The target is the nucleotide-binding protein ASA_3207 from Aeromonas salmonicida, or possibly one domain of it.

Target sequence: MPSFDIVSEVKMNEVLNAVDNANRELATRFDFRGVEASFELNKEEVKLEADADFQLKQMVEILRAALLKRNIENSSMDVGDSVHSGKRFHLNVKFKQGIEKEIAKKLVKLIKDSKIKVQVAIQGDEVRVTGKKRDDLQEAMALVRGAELGQPMQFQNFRD

The starting binder, a helical miniprotein of 64 residues: SQDERDARTNRVLRDYLMQLAQQALAATNPREKAEYERLAREHFAFLEERYRQQEERRARRAQQ

In silico complex, binder last:
Amino acid sequence: MPSFDIVSEVKMNEVLNAVDNANRELATRFDFRGVEASFELNKEEVKLEADADFQLKQMVEILRAALLKRNIENSSMDVGDSVHSGKRFHLNVKFKQGIEKEIAKKLVKLIKDSKIKVQVAIQGDEVRVTGKKRDDLQEAMALVRGAELGQPMQFQNFRD
Amino acid sequence: SQDERDARTNRVLRDYLMQLAQQALAATNPREKAEYERLAREHFAFLEERYRQQEERRARRAQQ
Repeated sequence: MPSFDIVSEVKMNEVLNAVDNANRELATRFDFRGVEASFELNKEEVKLEADADFQLKQMVEILRAALLKRNIENSSMDVGDSVHSGKRFHLNVKFKQGIEKEIAKKLVKLIKDSKIKVQVAIQGDEVRVTGKKRDDLQEAMALVRGAELGQPMQFQNFRD
Repeated sequence: SQDERDARTNRVLRDYLMQLAQQALAATNPREKAEYERLAREHFAFLEERYRQQEERRARRAQQ
């Protein structure tokens, strides 16, 4: 039977490119002159560090814009709380890799409630959609893409 | 109406195809670029077949 998989993946090499661009922007901004501020990617987290909390808020927006330029949707981000440590402030931005369990449940319910003639199965951090007609698969795809479930979704692994 | 649902679905799928094309253009890793291009081709073929089926349905209605 025809099928496809719903995934939520963040390309970390593109996150690195965005971080590099964000750091270059910091170096040119007037409002960061004389401020020790940086973005640092460690594994799947970006650490933001600055002299004040309001500077971290500005840096989060710089990072959001840089990520969007690399086609990384902001809904993939999990922005942590600001932490005051010594004379410095920092926070971490994590990236949602794979479909989170609660979002997978919402996705299944969304598709089932739609009455589209497809079967939906959670498979680890992915969701498989199976149906007899390709038209039904395409309708399910459009439904999922139009929903704002809190993570970006990609469709792949099309099988007949 | 079915035509309205079809139009909404077509628009969403076309927008996703455009997103894949933009990701292919932006990709700096050749392997990732090729994967986005492959996905875009698969989605284009999917959407093209959908248009074909919709046109066939409209033709049947016109004969009634």

The site spans a target helix bearing Asp135, Gln138, Met141, Ala142 and Arg145, a neighboring stretch from Phe155 to Phe158, and a polar patch around Asn13, Glu14, Arg70 and Asn71. Every structure and every verdict on binding here comes from computer prediction, with nothing measured. Each candidate makes substitutions in the working design, the best binder so far, and is compared with it.

## Position 47

Leu47, in the binder's second helix, only grazes the target's Gln138, so does Leu47Ile matter? It does: the substitution is predicted to weaken binding, and the model cannot place the candidate reliably. So faint a contact explains little. Isoleucine branches close to the backbone and may suit this helix less well.

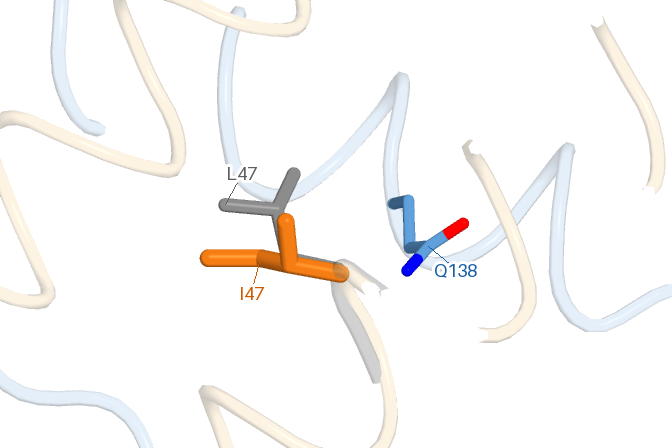
Leu47Ile overlaid on the earlier pose near Gln138, with the old side chain gray, the new one orange and target residues blue. Here and below, any dashes link polar atoms that lie close in one sampled model; the description keeps to bonds found in a majority of the models.

## Position 26

Ala26, in the binder's first helix, hydrogen-bonds through its backbone to the target's Arg70. What does Ala26Trp do? The result is a predicted loss, with no dependable bound arrangement. A backbone bond requires a close approach, which tryptophan's double ring may obstruct.

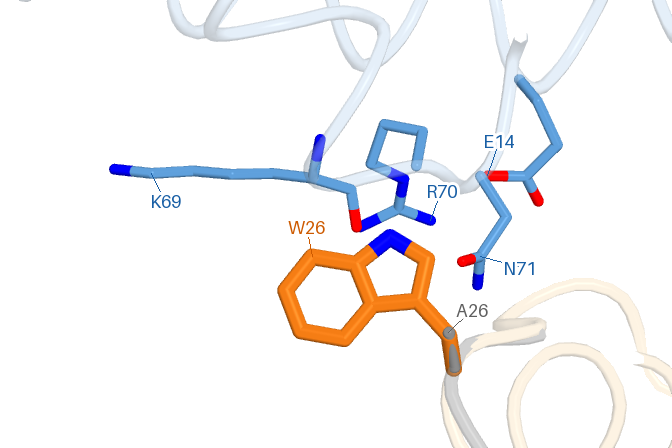
Ala26Trp with the target's Glu14, Lys69, Arg70 and Asn71.

## Positions 46 and 48

The binder's Phe46 rests against the target's Arg134, Met141 and Phe158, with a backbone hydrogen bond to Gln138, while Glu48 has no lasting partner. How do Phe46Gln and Glu48Gln fare together?

They are predicted to strengthen binding, and the candidate becomes the working design. Gln46 keeps the backbone bond and the Phe158 contact, and Gln48 remains unpartnered. Elsewhere, the binder's Thr28 gains a hydrogen bond to the target's Glu14, and its His43 meets Met141. A slimmer residue at 46 may let the binder settle differently, though neither substitution can be credited alone.

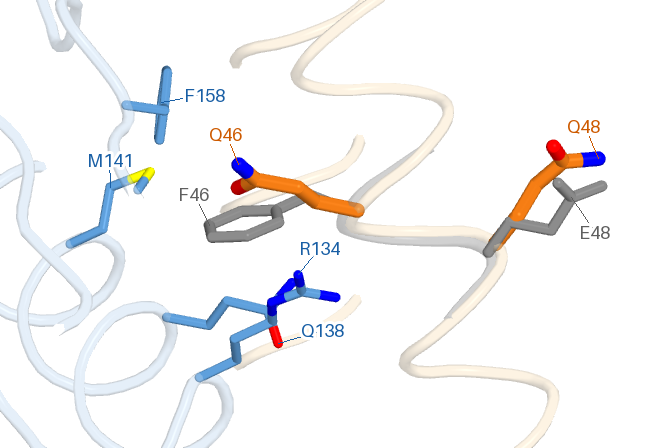
Phe46Gln and Glu48Gln with the target's Arg134, Gln138, Met141 and Phe158.

## Position 47 again

What about Leu47Lys, which puts a charge where leucine brushes the target's Gln138? The candidate is far less likely to bind, by the model, and its placement is uncertain. Since isoleucine also fares poorly, leucine's particular shape may support the binder's own fold in a way the target contacts do not reveal.

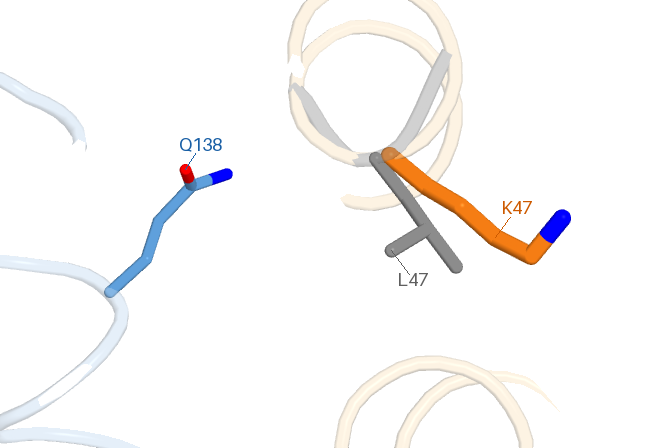
Leu47Lys overlaid on the earlier pose, near the target's Gln138.

## Positions 35 and 53

On the second helix, Glu35 lightly touches the target's Lys11 and Gln156, and Gln53 just reaches its Asp135. What follows from Glu35Ile with Gln53Glu? A large predicted loss follows, without a trustworthy complex. One substitution removes a negative charge near a lysine and the other adds one near an aspartate, so either could spoil the charge match.

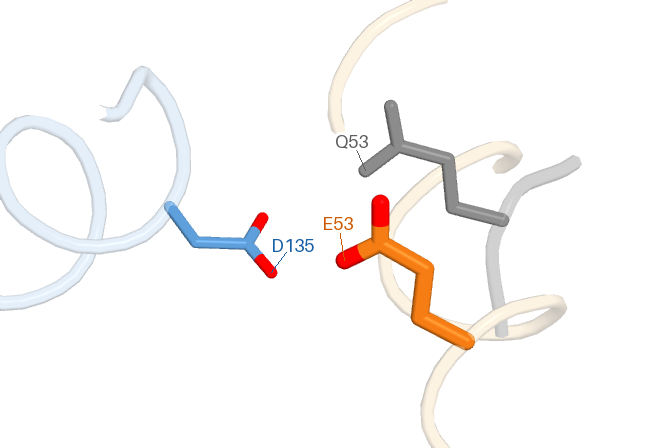
Gln53Glu with the target's Asp135.

## Positions 13 and 39

The binder's Leu13 lies against the target's Gln138, Met141 and Ala142, and its Leu39 against Gln156. How does the interface respond to Leu13Ala and Leu39Ile? The pair is predicted to weaken binding sharply, and no convincing arrangement emerges. Alanine probably leaves a hollow against the target helix, but the reshaped side chain at 39 may share the blame.

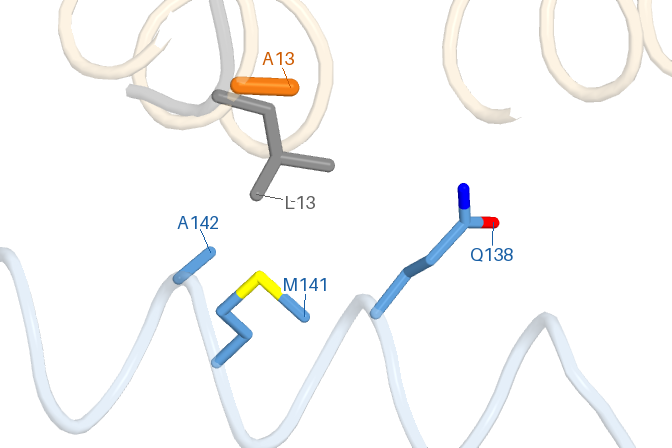
Leu13Ala overlaid on the earlier pose, with the target's Gln138, Met141 and Ala142.

## Position 36

Tyr36, in the second helix, scarcely meets the target's Lys11. Tyr36Phe removes only a hydroxyl, so is there any effect? There is a predicted gain, and the substitution joins the working design. Phe36 now packs against that lysine. Much of a lysine side chain is hydrocarbon, and a ring without a hydroxyl may lie along it more readily.

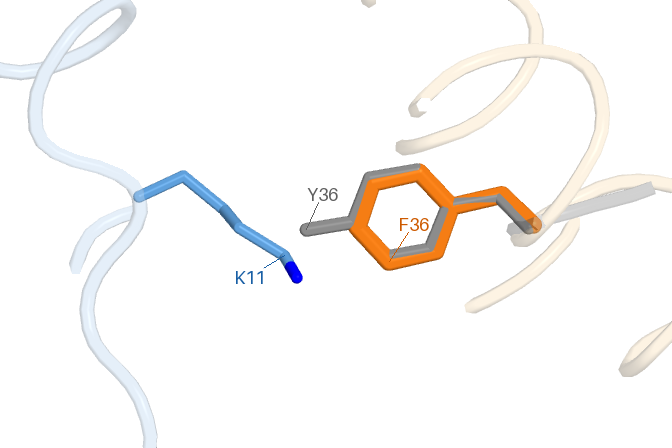
Tyr36Phe with the target's Lys11.

## Positions 22 and 26

In the first helix, Gln22 skims the target's Asn71, and Ala26 has its backbone bond to Arg70. What do Gln22Arg and Ala26Thr bring?

The candidate is more likely to bind, by the model, and both substitutions carry forward. Thr26 keeps the backbone bond and adds a hydrogen bond to Asn71, which Arg22 only skims. The binder's Leu13 and His43 lose their packing on the target's Met141. Threonine plausibly offers a polar group without tryptophan's bulk, but its share of the gain is not isolated.

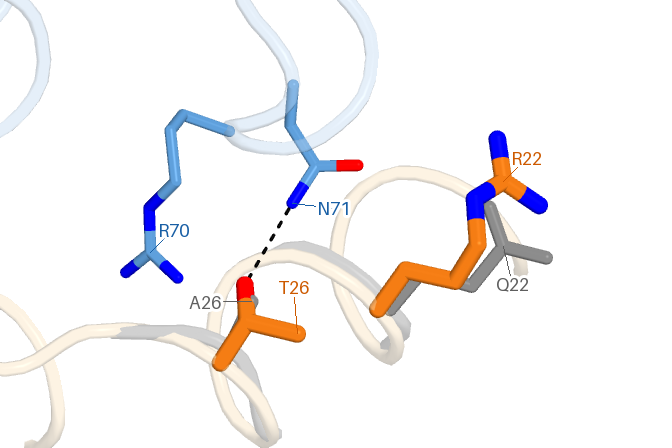
Ala26Thr and Gln22Arg with the target's Arg70 and Asn71.

## Position 43

The binder's His43 hydrogen-bonds to the backbone of the target's Phe155 and packs against both Phe155 and Phe158. Where does His43Leu lead?

It leads to a predicted gain and a new working design, although Leu43 holds no steady contact with the target. The binder's Leu39 now reaches Phe158, its Thr9 shifts from Glu139 to Gln138, and its Gln46 bonds to Gln138 by side chain instead of backbone. Leucine favors helices and may let its neighbors seat better, so the benefit appears indirect.

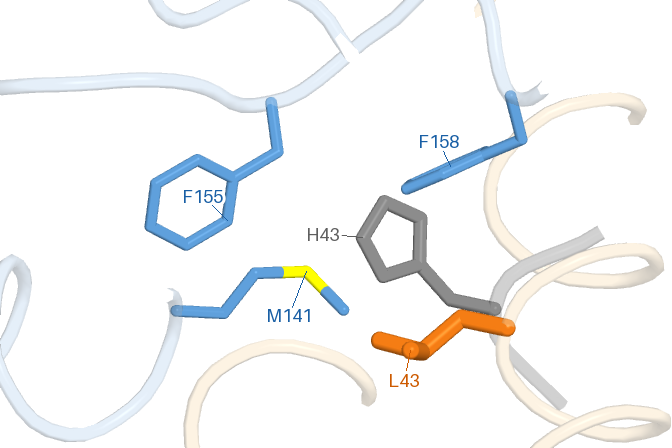
His43Leu with the target's Met141, Phe155 and Phe158.

## Positions 36 and 46

In the working design as now modelled, Phe36 only grazes the target's Lys11, and Gln46 hydrogen-bonds to Gln138. What happens with Phe36Tyr and Gln46Tyr? Binding is predicted to weaken greatly, and the model finds no reliable fit. The first substitution undoes an earlier gain and the second may crowd the target helix, but this candidate cannot separate them.

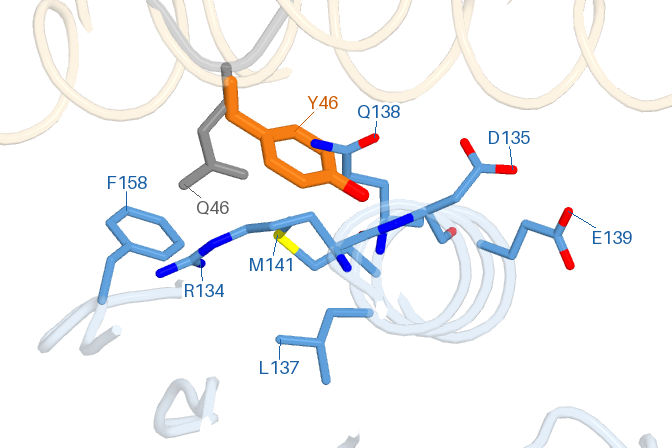
Gln46Tyr overlaid on the earlier pose, with target residues including Arg134, Gln138, Met141 and Phe158.

## Position 19

Gln19, in the first helix, hydrogen-bonds to the target's Arg145. Does Gln19Asp, with its opposite charge to arginine, change the picture? Predicted binding stays about level, and Gln19 is kept. Asp19 does form a salt bridge with Arg145. The cost of stripping water from the charges, or aspartate's poorer fit in helices, may cancel the benefit.

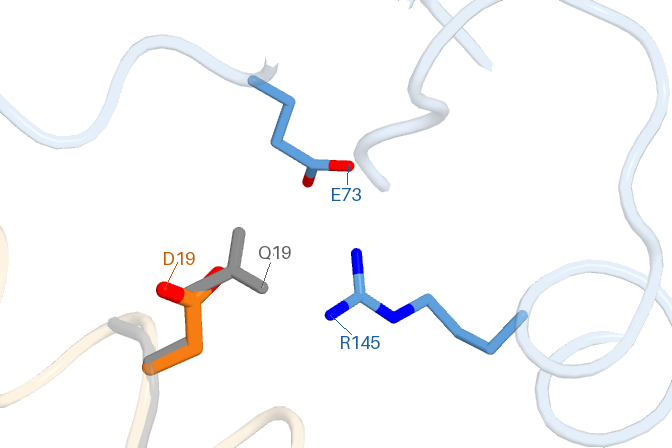
Gln19Asp with the target's Glu73 and Arg145.

## Position 22

The binder's Arg22 by now hydrogen-bonds to the target's Asn71. What comes of Arg22His? The model sees little difference in binding, so arginine stays. His22 barely reaches Asn71, and the binder's Arg50 loses its packing on the target's Gln138. The bond from position 22 seems to contribute little, perhaps because Thr26 also engages Asn71.

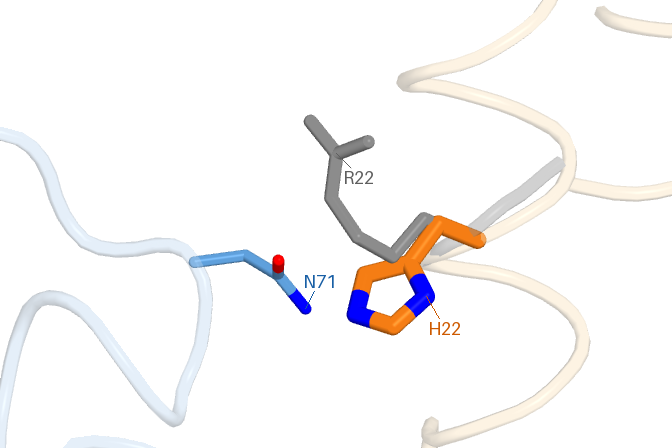
Arg22His with the target's Asn71.

## Positions 16 and 19

The binder's Tyr16 lies against the target's Arg145 and Phe155 and hydrogen-bonds to the Phe155 backbone, while Gln19 bonds to Arg145. How are Tyr16Arg and Gln19Lys received? They bring a large predicted loss, leaving the binder's position in doubt. Two positive charges beside the target's arginine probably repel it, and the tyrosine ring is gone too. These effects cannot be weighed separately.

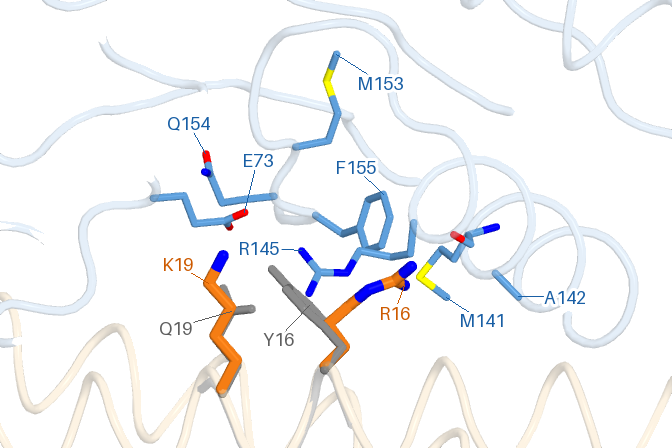
Tyr16Arg and Gln19Lys overlaid on the earlier pose, with target residues including Arg145 and Phe155.

## Positions 23 and 32

The binder's Gln23 rests on the target's Asn71. Its Glu32 packs against Lys11 and hydrogen-bonds to Asn13, though it sits near the like-charged Glu14. What is the balance for Gln23Tyr with Glu32Leu?

The candidate is much less likely to bind, by the model, which gives no credible complex. Leucine removes the possible repulsion but cannot keep the hydrogen bond, and tyrosine may be too large beside Asn71. Either could be responsible.

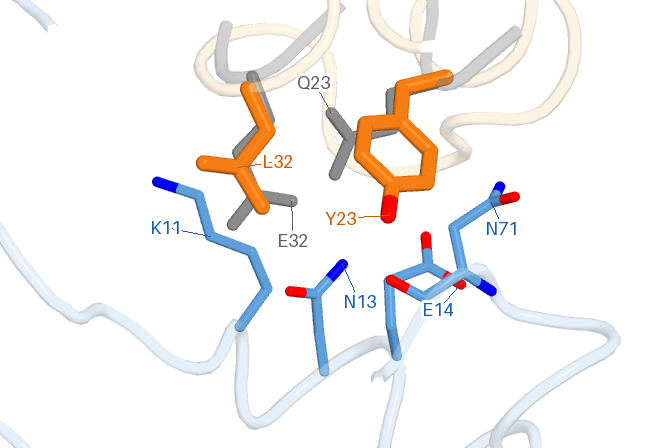
Glu32Leu and Gln23Tyr overlaid on the earlier pose, with the target's Lys11, Asn13, Glu14 and Asn71.

## Position 50

Arg50, in the second helix, forms a salt bridge with the target's Asp135 and both hydrogen-bonds to and packs against Gln138. What does Arg50Gln do here? It is predicted to weaken binding severely, with no secure placement. Glutamine can hydrogen-bond, but it is shorter and neutral, which suggests that arginine's reach or charge matters.

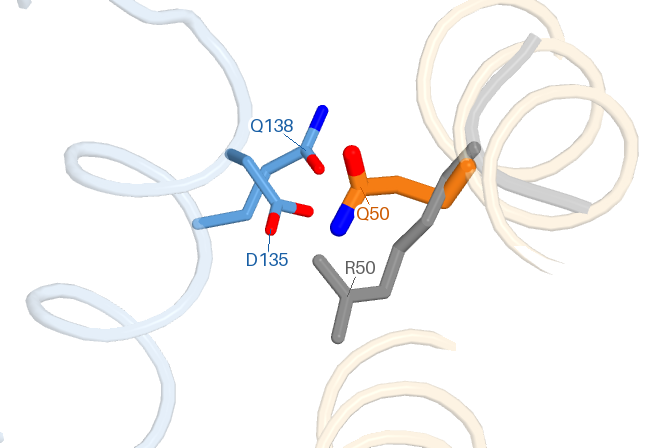
Arg50Gln overlaid on the earlier pose, with the target's Asp135 and Gln138.

## Position 46 on its own

How does Gln46Tyr fare alone, replacing the glutamine that bonds to the target's Gln138? The predicted loss is large, and the bound arrangement is again unresolved. This substitution could therefore account for the earlier pair's loss by itself. The starting design accommodates phenylalanine here, so perhaps the extra hydroxyl is the obstacle, or the adjusted interface no longer has room for a ring.

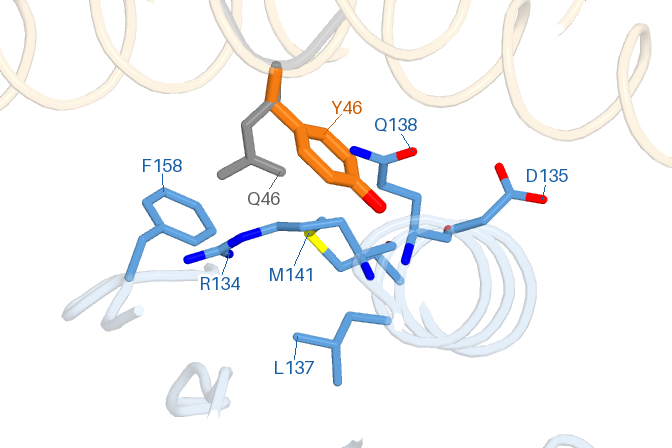
Gln46Tyr overlaid on the earlier pose, with target residues including Arg134, Asp135, Gln138 and Met141.

## Position 50 again

What if Arg50His sets a ring where arginine engages the target's Asp135 and Gln138? Binding is predicted to weaken markedly, and the model cannot settle on a complex. Histidine is short and mostly uncharged at neutral pH, so, like glutamine, it probably cannot replace the salt bridge.

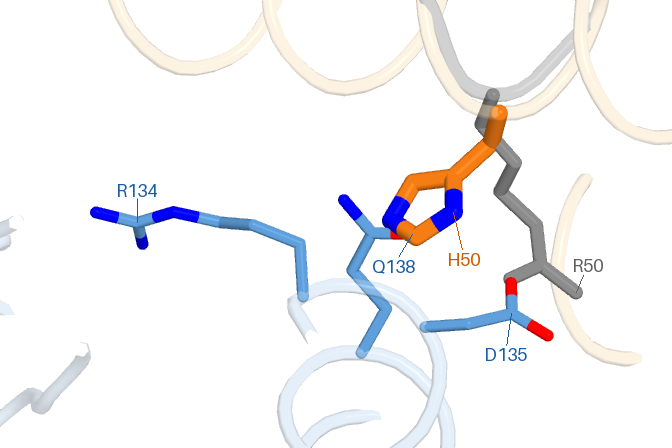
Arg50His overlaid on the earlier pose, with the target's Arg134, Asp135 and Gln138.

## Position 12

Val12, in the first helix, sits against the target's Ala142 and Arg145. Does the extra carbon of Val12Ile count? Predicted binding is essentially unchanged, and valine remains. Ile12 keeps both contacts. The binder's Leu13 gains packing on Ala142 and its Arg57 a salt bridge to Asp135, while its Thr9 loses Gln138. The spot seems to accept either branched hydrophobic residue.

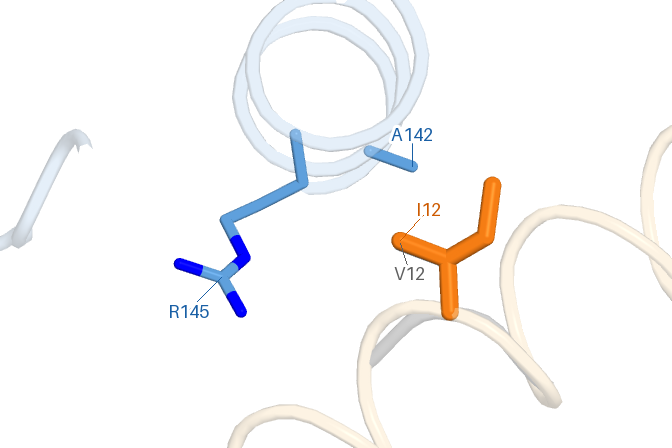
Val12Ile with the target's Ala142 and Arg145.

## Positions 29 and 42

Asn29, in the loop between the binder's helices, brushes the target's Asn13, and Glu42 leans on its Phe158. What results from Asn29His with Glu42Ser? There is no clear predicted gain or loss, and the working design stands. Both new residues keep the old contacts, though the binder's Arg50 stops packing on Gln138. These positions appear fairly tolerant.

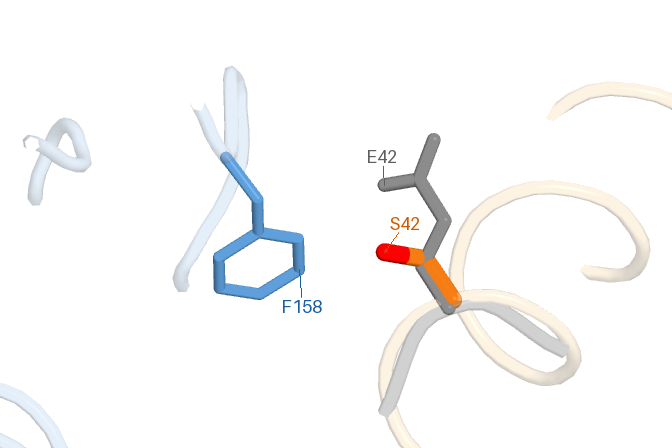
Glu42Ser with the target's Phe158.

## The resulting design

The best design is the one reached with His43Leu, which also carries Gln22Arg, Ala26Thr, Tyr36Phe, Phe46Gln and Glu48Gln. By the model, it is far more likely to bind than the start, and its interface is predicted with confidence.

Its sequence: SQDERDARTNRVLRDYLMQLARQALTATNPREKAEFERLARELFAQLQERYRQQEERRARRAQQ

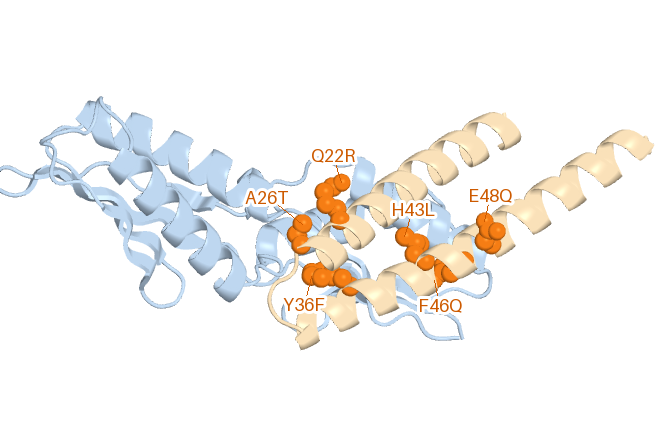
The whole final complex, with the target pale blue, the binder pale orange and side chains that differ from the start as orange spheres.

## What this target wants

The predictions favor a long, positive side chain at binder position 50, facing the target's Asp135 and Gln138, and glutamine rather than tyrosine at 46. They favor leucine at 43 and 47 and phenylalanine at 36, although these touch the target little in the final model.

Along the first helix, the favored designs hold valine or isoleucine at 12, leucine at 13 against the target helix, and tyrosine at 16 against the target's Phe155, with a neutral or acidic partner for Arg145 at 19. At the polar patch they have a small residue such as threonine at 26, glutamine at 23, and glutamates at 32 and 35 near the target's Lys11. The support for 13, 16, 23, 32 and 35 comes from contacts and paired substitutions, so it is less certain. Positions 22, 29 and 42 seem to allow some variety.

The predictions count against bulk at 26 and shorter, neutral residues at 50, and more tentatively against positive charges beside the target's Arg145 or an acid beside its Asp135.